A binder for this site on the bacterial target, listed as protein export cytoplasm protein SecA ATPase RNA helicase, faces two chemical tasks. An exposed β-strand edge offers backbone amides and carbonyls that need precisely aligned hydrogen-bond partners. Beside it, a helix helps form a mixed polar and aromatic surface, against which side chains must fit without disturbing that alignment.

Target sequence: MTTLSSSIADNVITYKVNDPINVDQFIHLLNRTSLGPRRPLDQRDTLAGMLTETDLLVTAWRGDELVGVARSVTDYHFCCYLSDLAVDETCQHGGIGRQLITHTAQQLKPQCRLILIAAPQAVDYYPKIGFETHPSAWHILAGDFLALKR

Starting minibinder, 91 residues: MSEKQEKFVEDVGKIAAKYDWKVEVLELPDQPFPTVAVFNDDAKVVVKPKGGDGELEVEGPPKSVTIEVDDDDEDLDEIVEEVEEAIEELQ

Backbone model:
Amino acid sequence: MTTLSSSIADNVITYKVNDPINVDQFIHLLNRTSLGPRRPLDQRDTLAGMLTETDLLVTAWRGDELVGVARSVTDYHFCCYLSDLAVDETCQHGGIGRQLITHTAQQLKPQCRLILIAAPQAVDYYPKIGFETHPSAWHILAGDFLALKR
Amino acid sequence: MSEKQEKFVEDVGKIAAKYDWKVEVLELPDQPFPTVAVFNDDAKVVVKPKGGDGELEVEGPPKSVTIEVDDDDEDLDEIVEEVEEAIEELQ
């Protein structure tokens, strides 16, 4: 028997702040989003480490099903890196992504900077909700930096 | 959430669906009761713990009613009735 939300439950989305999820829930959600191919889903120890080292986790639920996540590393005062913003593809038109970001930002000091690297499919989304590009952004893999000869 | 709070959310969900409204719930770790918003494009009804500072900002409906819950032992069936009455008034 499948326990499914009734049509009434389909109109209810619950957001939770810092309520942990496990690796299997994380993988299951990411596999149903465009973010999944950009994450190491076959490396369970890496994913467990990512969840363990998360400072701020906001999740979205339809009944008992995880349908969205905003996972961040932050000091709450100055910078917040929003590493994973993922919403189940069947839910993406309902504003869940916007609310995940809103609830993330509500946990931060007003002057704390939200920082992210958008997936190609999402680059047009973030300006529409008020994000700005930053011309001074730089990135490198830690291993690549260390391999440079000097 | 407790079992009583889960039933409350289910009951509010049924009321909201009757009027074609949506429900969003926010659980914060330092709050004993969730914040529950029932809304459409024009109006919202917010149920929140007394003195709670969690906000469910459901993009600016112009009309709003707030219902505060004193503690987790309050009769939640009465709060559900208050929600429906508020929805009917805001229609």

Every structure and outcome here is computed rather than measured.

In the starting model, the binder's first strand pairs with the target's edge through the backbones of Val23, Val25 and Glu27. Its first helix lies near target Ile8 and Asn11, and a loop spanning positions 55 to 59 approaches the target helix bearing Gln99 and Gln106. Each step alters the template, meaning the best design so far. Target residues are always labelled as such, and all others belong to the binder.

## Step 1: Positions 24 and 58

Problem: Say whether serine in place of Glu24, with tyrosine in place of Val58, raises predicted binding.

Solution: It does. Glu24 lay against target Tyr15 and hydrogen-bonded to target Gln99, whereas serine only grazes target Ile13 and Tyr15. In the loop, Tyr58 just reaches target Gln99, where valine made no lasting contact. A smaller residue at 24 may let the strands settle together, but either substitution could be responsible. Both enter the template.

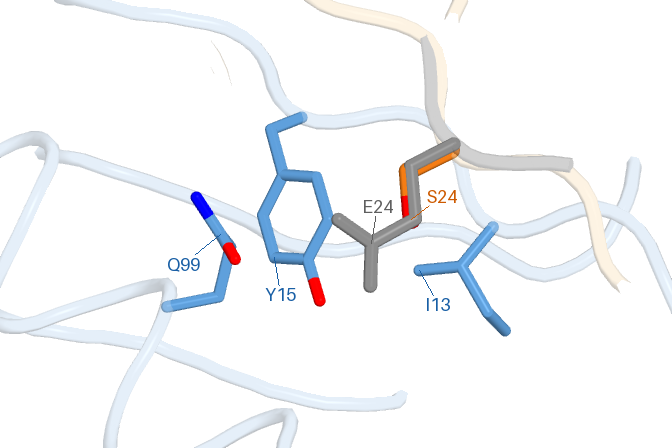
Serine (orange, new) in place of Glu24 (gray, old), with target Ile13, Tyr15 and Gln99 in blue. Only one of the repeated predictions is pictured each time, with dashes for its possible hydrogen bonds; only those that persist from model to model count as bonds in the text.

## Step 2: Positions 23, 27 and 55

Problem: Are leucine in place of Val23 and aspartates in place of Glu27 and Glu55 likely to make the binder stickier?

Solution: No, it is predicted to be far less sticky, and the template stays. Val23 and Glu27 supplied backbone bonds at opposite ends of the paired strand, and Glu55 bonded to target Gln106. The variant cannot be placed reliably on the target, so disrupted pairing is only a guess.

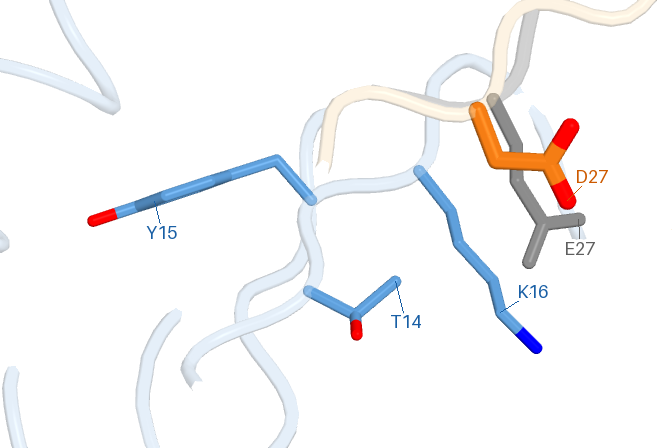
Aspartate in place of Glu27, with target Thr14, Tyr15 and Lys16.

## Step 3: Positions 14, 48 and 51

Problem: Do glutamates in place of Lys14 and Lys48, with aspartate in place of Gly51, leave affinity intact?

Solution: No, predicted affinity drops, so none is kept. These positions, in the first helix, third strand and a loop respectively, make no persistent contact with the target before or after. The binder becomes considerably more negative, but the contacts do not explain the loss.

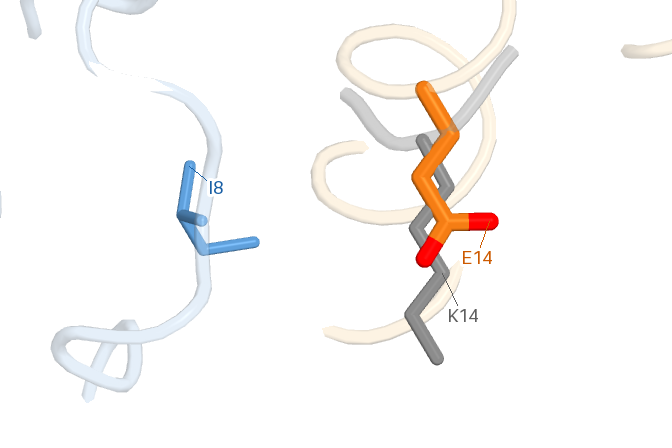
Glutamate in place of Lys14, with target Ile8.

## Step 4: Positions 22, 24 and 56

Problem: Could you tell me whether leucine in place of Lys22, lysine in place of Ser24 and isoleucine in place of Leu56 improve affinity?

Solution: No, computed affinity drops, and the template stands. On the first strand, Leu22 sits more firmly against target Asn11, and Lys24 leans on target Tyr15 and Gln99. Loop residue 56 loses its light touch on target Gln99 and His103. A long, charged side chain at 24 may cost more in lost water and freedom than its contacts repay.

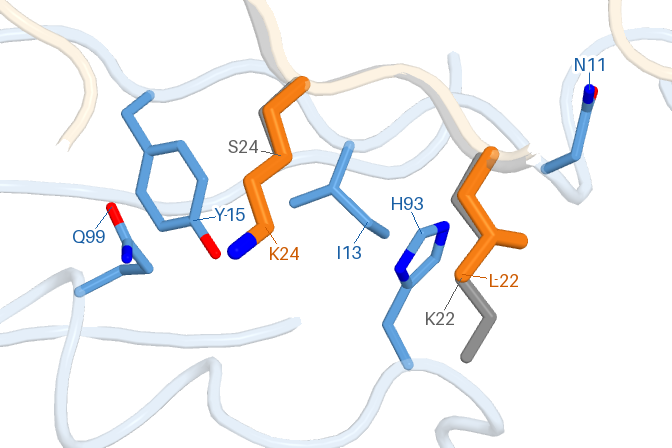
Lysine in place of Ser24 and leucine in place of Lys22, with target Asn11, Tyr15 and Gln99.

## Step 5: Positions 28 and 55

Problem: Rank a variant with phenylalanine in place of Leu28 and aspartate in place of Glu55 against the template: which binds more strongly?

Solution: The template is predicted to, and it is retained. Just past the first strand, Phe28 keeps leucine's contact with target Val17 and also reaches target Gln107. Asp55 loses the backbone hydrogen bond to target Gln106. The rigid ring may fit less comfortably than leucine, although the two effects cannot be separated.

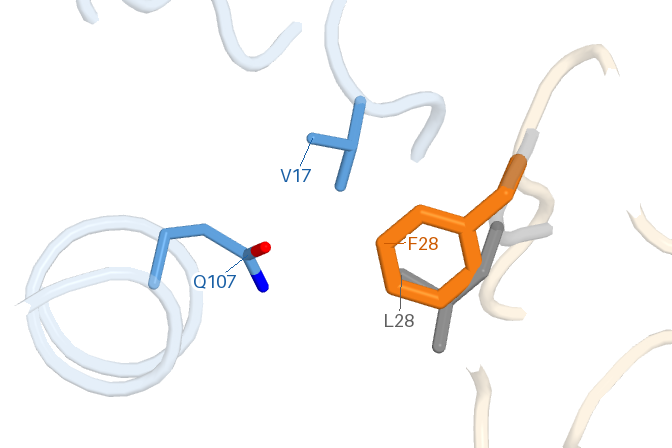
Phenylalanine in place of Leu28, with target Val17 and Gln107.

## Step 6: Positions 24 and 27

Problem: Say whether alanine in place of Ser24, with aspartate in place of Glu27, raises binding.

Solution: It doesn't; predicted binding is flat, and neither is adopted. Alanine, still small, rests on target Tyr15. Asp27 keeps the backbone bond to target Tyr15 but gives up the one to target Val17, along with glutamate's packing against target Thr14 and Lys16. Those contacts seem dispensable, unless alanine compensates.

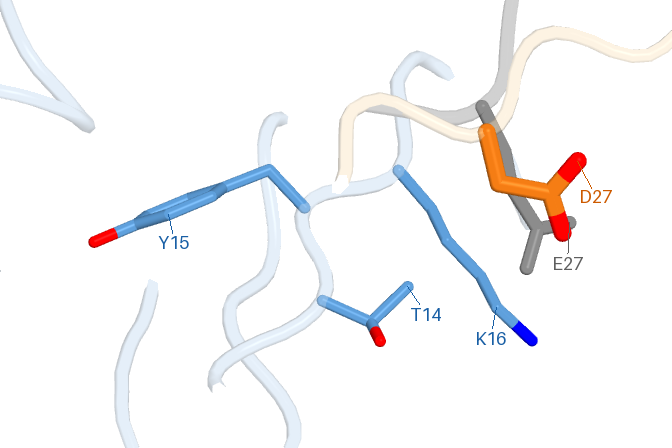
Aspartate in place of Glu27, beside target Thr14, Tyr15 and Lys16.

## Step 7: Positions 27 and 55

Problem: Are threonine in place of Glu27 and glutamine in place of Glu55 likely to make the binder stickier?

Solution: No, modelled binding is about unchanged, so the template stays. Like aspartate, Thr27 retains only the backbone pairing with target Tyr15. Gln55 preserves the backbone hydrogen bond to target Gln106. Neither position appears to need a negative charge.

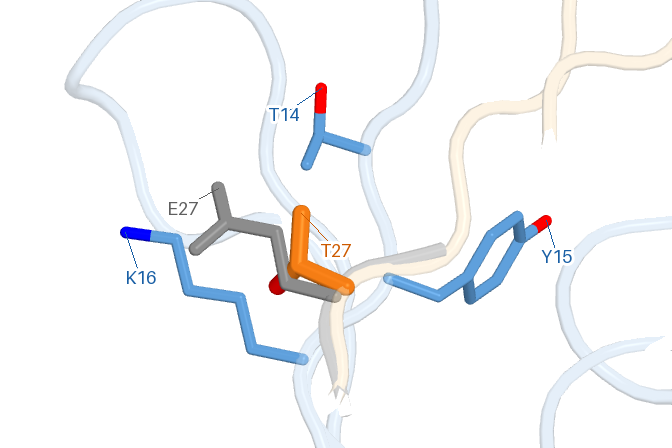
Threonine in place of Glu27, with target Thr14, Tyr15 and Lys16.

## Step 8: Positions 14 and 55

Problem: Do glutamate in place of Lys14 and aspartate in place of Glu55 leave affinity intact?

Solution: Yes, predicted affinity is intact, though neither is carried forward. Position 14 has no stable target contact with either charge, and here Asp55 maintains the backbone bond to target Gln106. This suggests that the earlier losses involving these substitutions depended on the changes accompanying them.

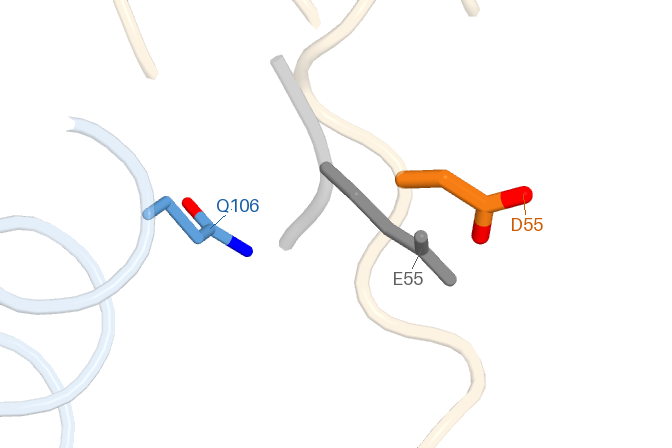
Aspartate in place of Glu55, with target Gln106.

## Step 9: Positions 21, 23 and 25

Problem: Please tell me whether asparagine in place of Trp21, with methionines in place of Val23 and Val25, improves affinity.

Solution: No, expected affinity drops sharply, and all are discarded. In the template, this stretch makes backbone bonds to target Asn11, Ile13 and Tyr15, while the valines nestle against target Val12 and Thr14. The variant has no dependable modelled position. Valine branches at its β-carbon and favors extended strands, so flexible methionines may support the pairing poorly.

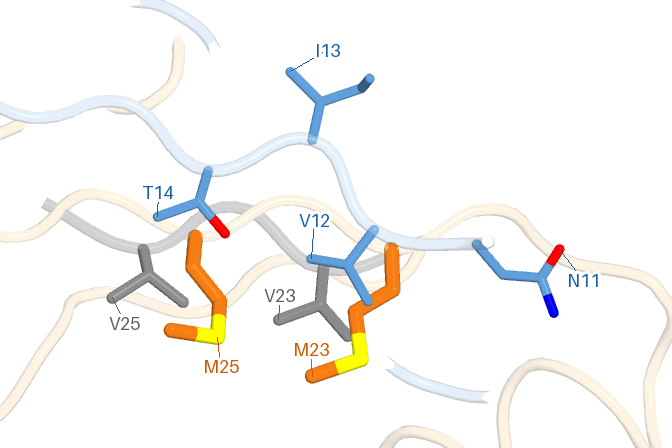
Methionines in place of Val23 and Val25, with target Asn11, Val12, Ile13 and Thr14.

## Step 10: Positions 14 and 23

Problem: Rank tyrosine in place of Lys14 plus asparagine in place of Val23 against the template: which binds more strongly?

Solution: The template, by a wide predicted margin, so it remains. How the variant docks is uncertain. Because Lys14 had no firm target contact, suspicion falls on position 23, where polar asparagine is a weaker strand former and a poor partner for hydrophobic target Val12.

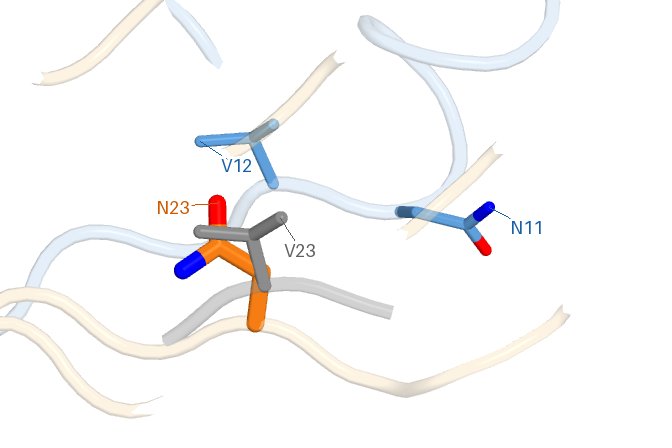
Asparagine in place of Val23, with target Asn11 and Val12.

## Step 11: Positions 23 and 57

Problem: Say whether leucine in place of Val23, with threonine in place of Glu57, raises binding.

Solution: It doesn't; it greatly lowers predicted binding, and the template holds. Leu23 still meets target Val12, but its backbone bonds to target Asn11 and Ile13 vanish, as does Trp21's bond to target Asn11. In the loop, Thr57 brushes target Gln106 but no longer Gln99, and Tyr58 gains contact with target Arg98. Hydrophobicity at 23 seems insufficient: valine's shape probably keeps the backbones aligned.

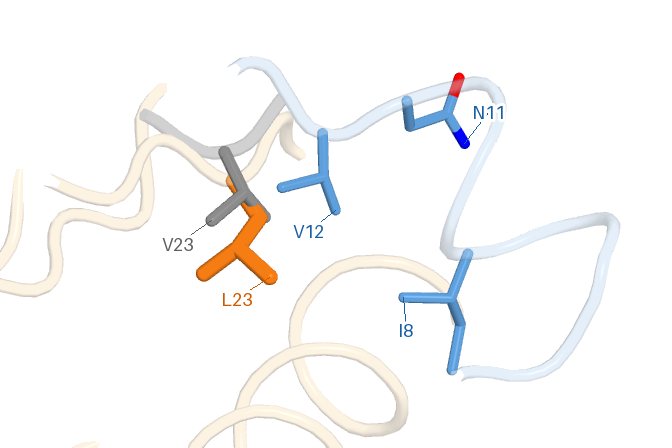
Leucine in place of Val23, with target Ile8, Asn11 and Val12.

## Step 12: Positions 22 and 56

Problem: Are tyrosine in place of Lys22 and valine in place of Leu56 likely to make the binder stickier?

Solution: No, the prediction is about unchanged, and neither is kept. Tyr22 lies against target Asn11 and His93, where lysine only skimmed the former. Val56 shifts its faint contact from target Gln99 and His103 to Gln106. Tyr58 settles on target Gln99, while Glu55 loses its bond to target Gln106. Gains and losses may cancel.

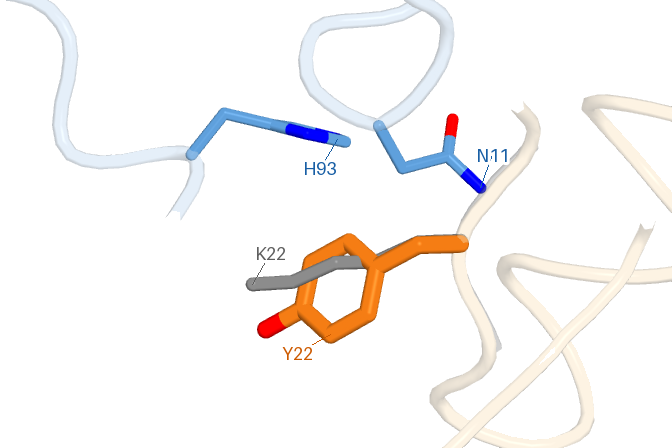
Tyrosine in place of Lys22, with target Asn11 and His93.

## Step 13: Positions 13 and 17

Problem: Do threonine in place of Gly13 and tyrosine in place of Ala17 leave affinity intact?

Solution: No, modelled affinity drops, and the template stays. In the first helix, Thr13 meets target Leu4 and Val12, and Tyr17 trades a slight contact with target Asn11 for packing against target Ile8. Glu10 and Lys14 also reach target Leu4, and Tyr58 target Gln99. However, glycine's backbone bond to target Asn11 disappears, perhaps because the added bulk prevents a close approach.

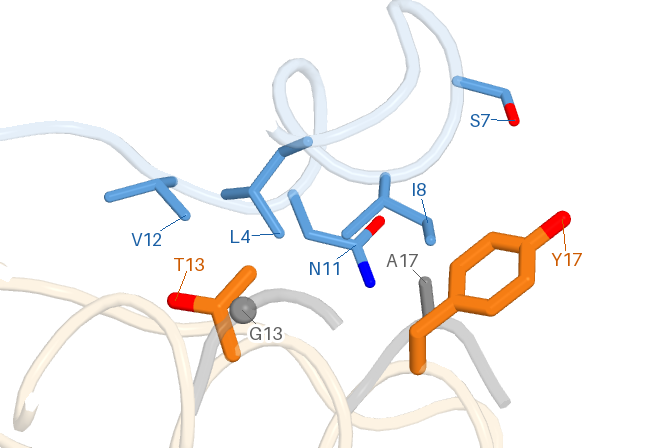
Threonine in place of Gly13 and tyrosine in place of Ala17, with target Leu4, Ile8, Asn11 and Val12.

## Step 14: Positions 55, 63 and 71

Problem: Could you tell me whether aspartate in place of Glu55, with glutamates in place of Lys63 and Asp71, improves affinity?

Solution: Yes, predicted affinity improves, and all three join the template. Asp55 exchanges the backbone bond to target Gln106 for glancing contacts with target Gln99, His103 and Gln106, while Glu59 now rests against target Gln99. Loop positions 63 and 71 remain outside the interface. A repositioned loop or altered charge may help, but no single substitution can be credited.

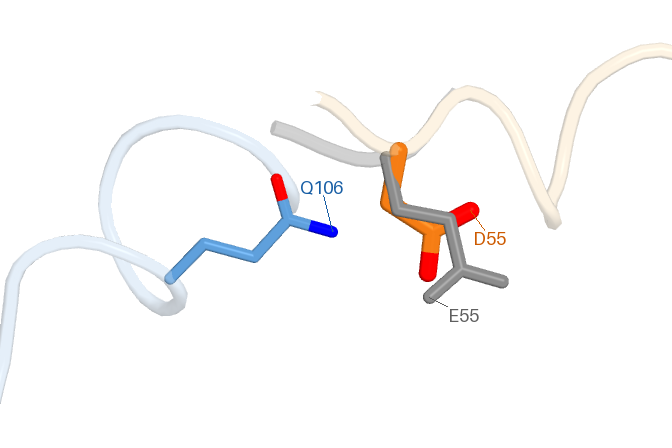
Aspartate in place of Glu55, beside target Gln106.

## Step 15: Positions 27, 28 and 55

Problem: Rank glycine in place of Glu27, phenylalanine in place of Leu28 and serine in place of Asp55, together, against the template: which binds more strongly?

Solution: The template is predicted to bind far more strongly and is kept. Gly27 pairs with the backbone of target Tyr15 and now Val17, but has no side chain to cover target Thr14 and Lys16. Phe28 again adds target Gln107, Ser55 disengages, and Tyr58 meets target His103. Glycine's flexibility may loosen the strand end, compounding an awkward fit at 28.

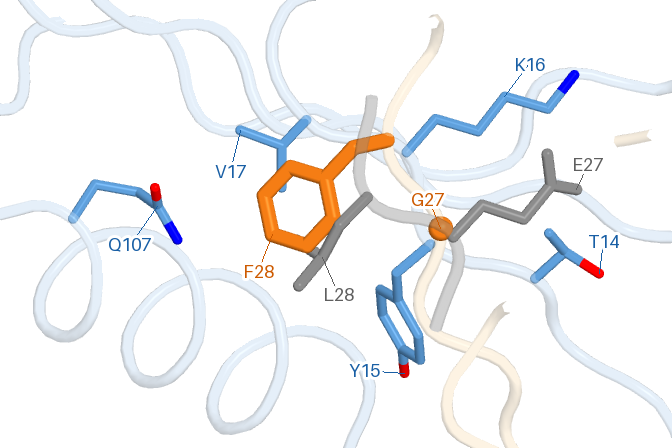
Glycine in place of Glu27 and phenylalanine in place of Leu28, with target Thr14, Lys16, Val17 and Gln107.

## Step 16: Positions 51 and 57

Problem: Say whether aspartate in place of Gly51, with serine in place of Glu57, raises binding.

Solution: It does in the prediction, and both enter the template. Neither loop position holds a contact with the target before or after. Elsewhere, Pro29 comes to rest on target Val17 and Glu59 gains a hydrogen bond to target Gln99. The benefit is presumably indirect, perhaps arising from loop shape.

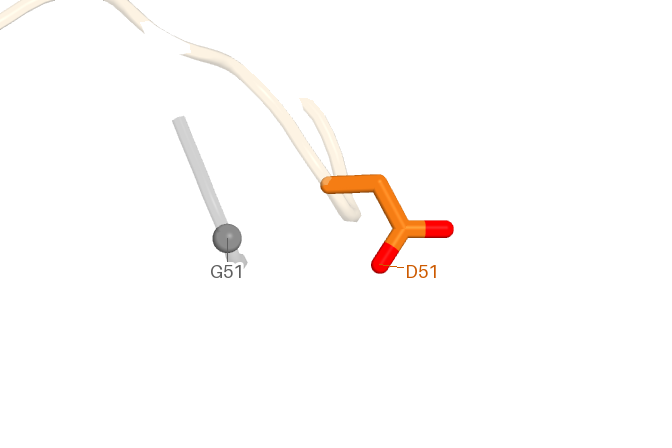
Aspartate in place of Gly51, with no target residue near enough to show.

## Step 17: Positions 13, 26 and 59

Problem: Are alanine in place of Gly13, valine in place of Leu26 and phenylalanine in place of Glu59 likely to make the binder stickier?

Solution: No, it is expected to be much less sticky, so the template stands. Ala13 grazes target Ile8 and Val12 but, like threonine, loses the bond to target Asn11. The shorter Val26 keeps target His103 but misses Tyr15, and Phe59 abandons target Gln99. Glu27's backbone bond to target Val17 and Tyr58's contact with target Thr102 also go. Any of these losses could contribute.

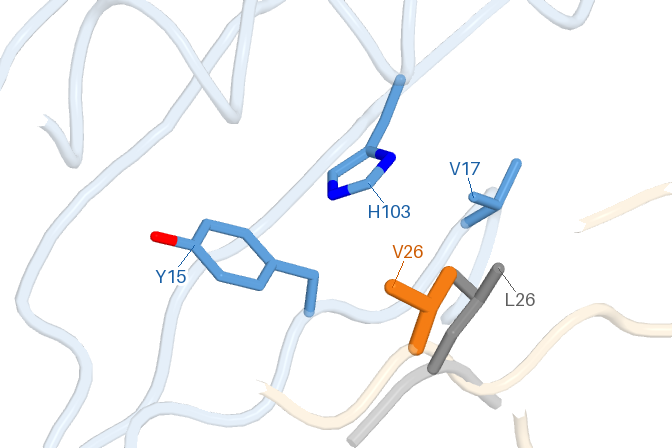
Valine in place of Leu26, with target Tyr15, Val17 and His103.

## Step 18: Positions 26 and 27

Problem: Do tyrosine in place of Leu26 and leucine in place of Glu27 leave affinity intact?

Solution: No, computed affinity drops steeply, and neither is adopted. Tyr26 keeps leucine's partners, target Tyr15 and His103, and hydrogen-bonds to target Gln99, which loses its bond to the binder's Glu59. Leu27 still covers target Thr14 and Lys16, but both its backbone bond to target Val17 and Leu28's packing there disappear. The larger ring may lever the strand end away.

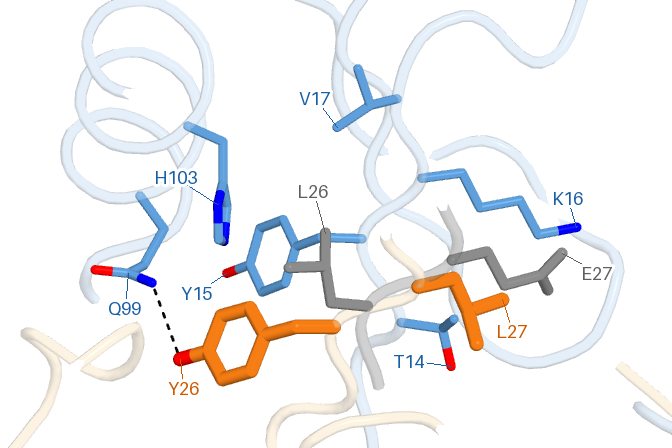
Tyrosine in place of Leu26 and leucine in place of Glu27, with target Thr14, Tyr15, Lys16, Val17, Gln99 and His103.

## What this target wants

The best design is the template from step 16, predicted to bind far better than the start, with a confidently modelled interface. It carries Ser24, Asp51, Asp55, Ser57, Tyr58, Glu63 and Glu71.

Final sequence: MSEKQEKFVEDVGKIAAKYDWKVSVLELPDQPFPTVAVFNDDAKVVVKPKDGDGDLSYEGPPESVTIEVDEDDEDLDEIVEEVEEAIEELQ

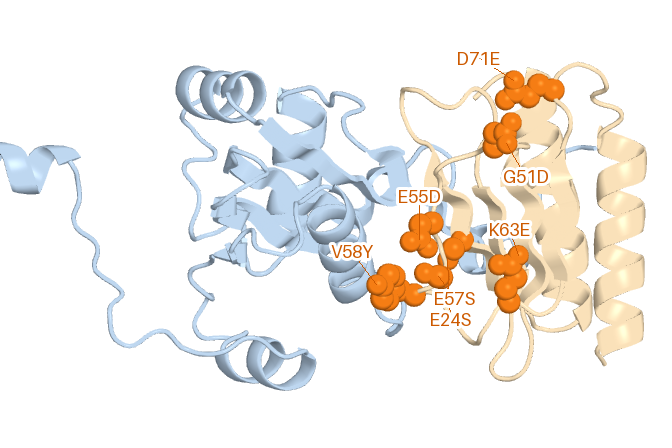
The final complex, with the target pale blue, the binder pale orange and side chains that differ from the start as orange spheres.

The predictions favor an undisturbed strand pairing, with Val23, Val25 and Glu27 bonding to the target backbone from Asn11 to Val17. Compact, β-branched valines suit target Val12 and Thr14. Every variant replacing Val23 fares far worse, although each carries other changes too. Position 24 appears to prefer a small side chain, while 27 tolerates aspartate or threonine.

Around that strand, the models favor leucine at 26 against target Tyr15 and His103, and Leu28 and Pro29 over target Val17. Gly13 and Trp21 supply backbone bonds to target Asn11, and Glu10 and Lys14 rest on target Leu4 and Ile8. On the target helix, Tyr58 lies against target Thr102, and Glu59 offers a polar partner to target Gln99.

The predictions disfavor the combinations that enlarge Gly13, put lysine at 24, replace Leu26, add a ring at 28, or put glycine or leucine at 27. Extra contacts alone are a poor guide. The favored designs keep the strand's hydrogen-bonding residues, stay small at 24 and make their other changes in the loops.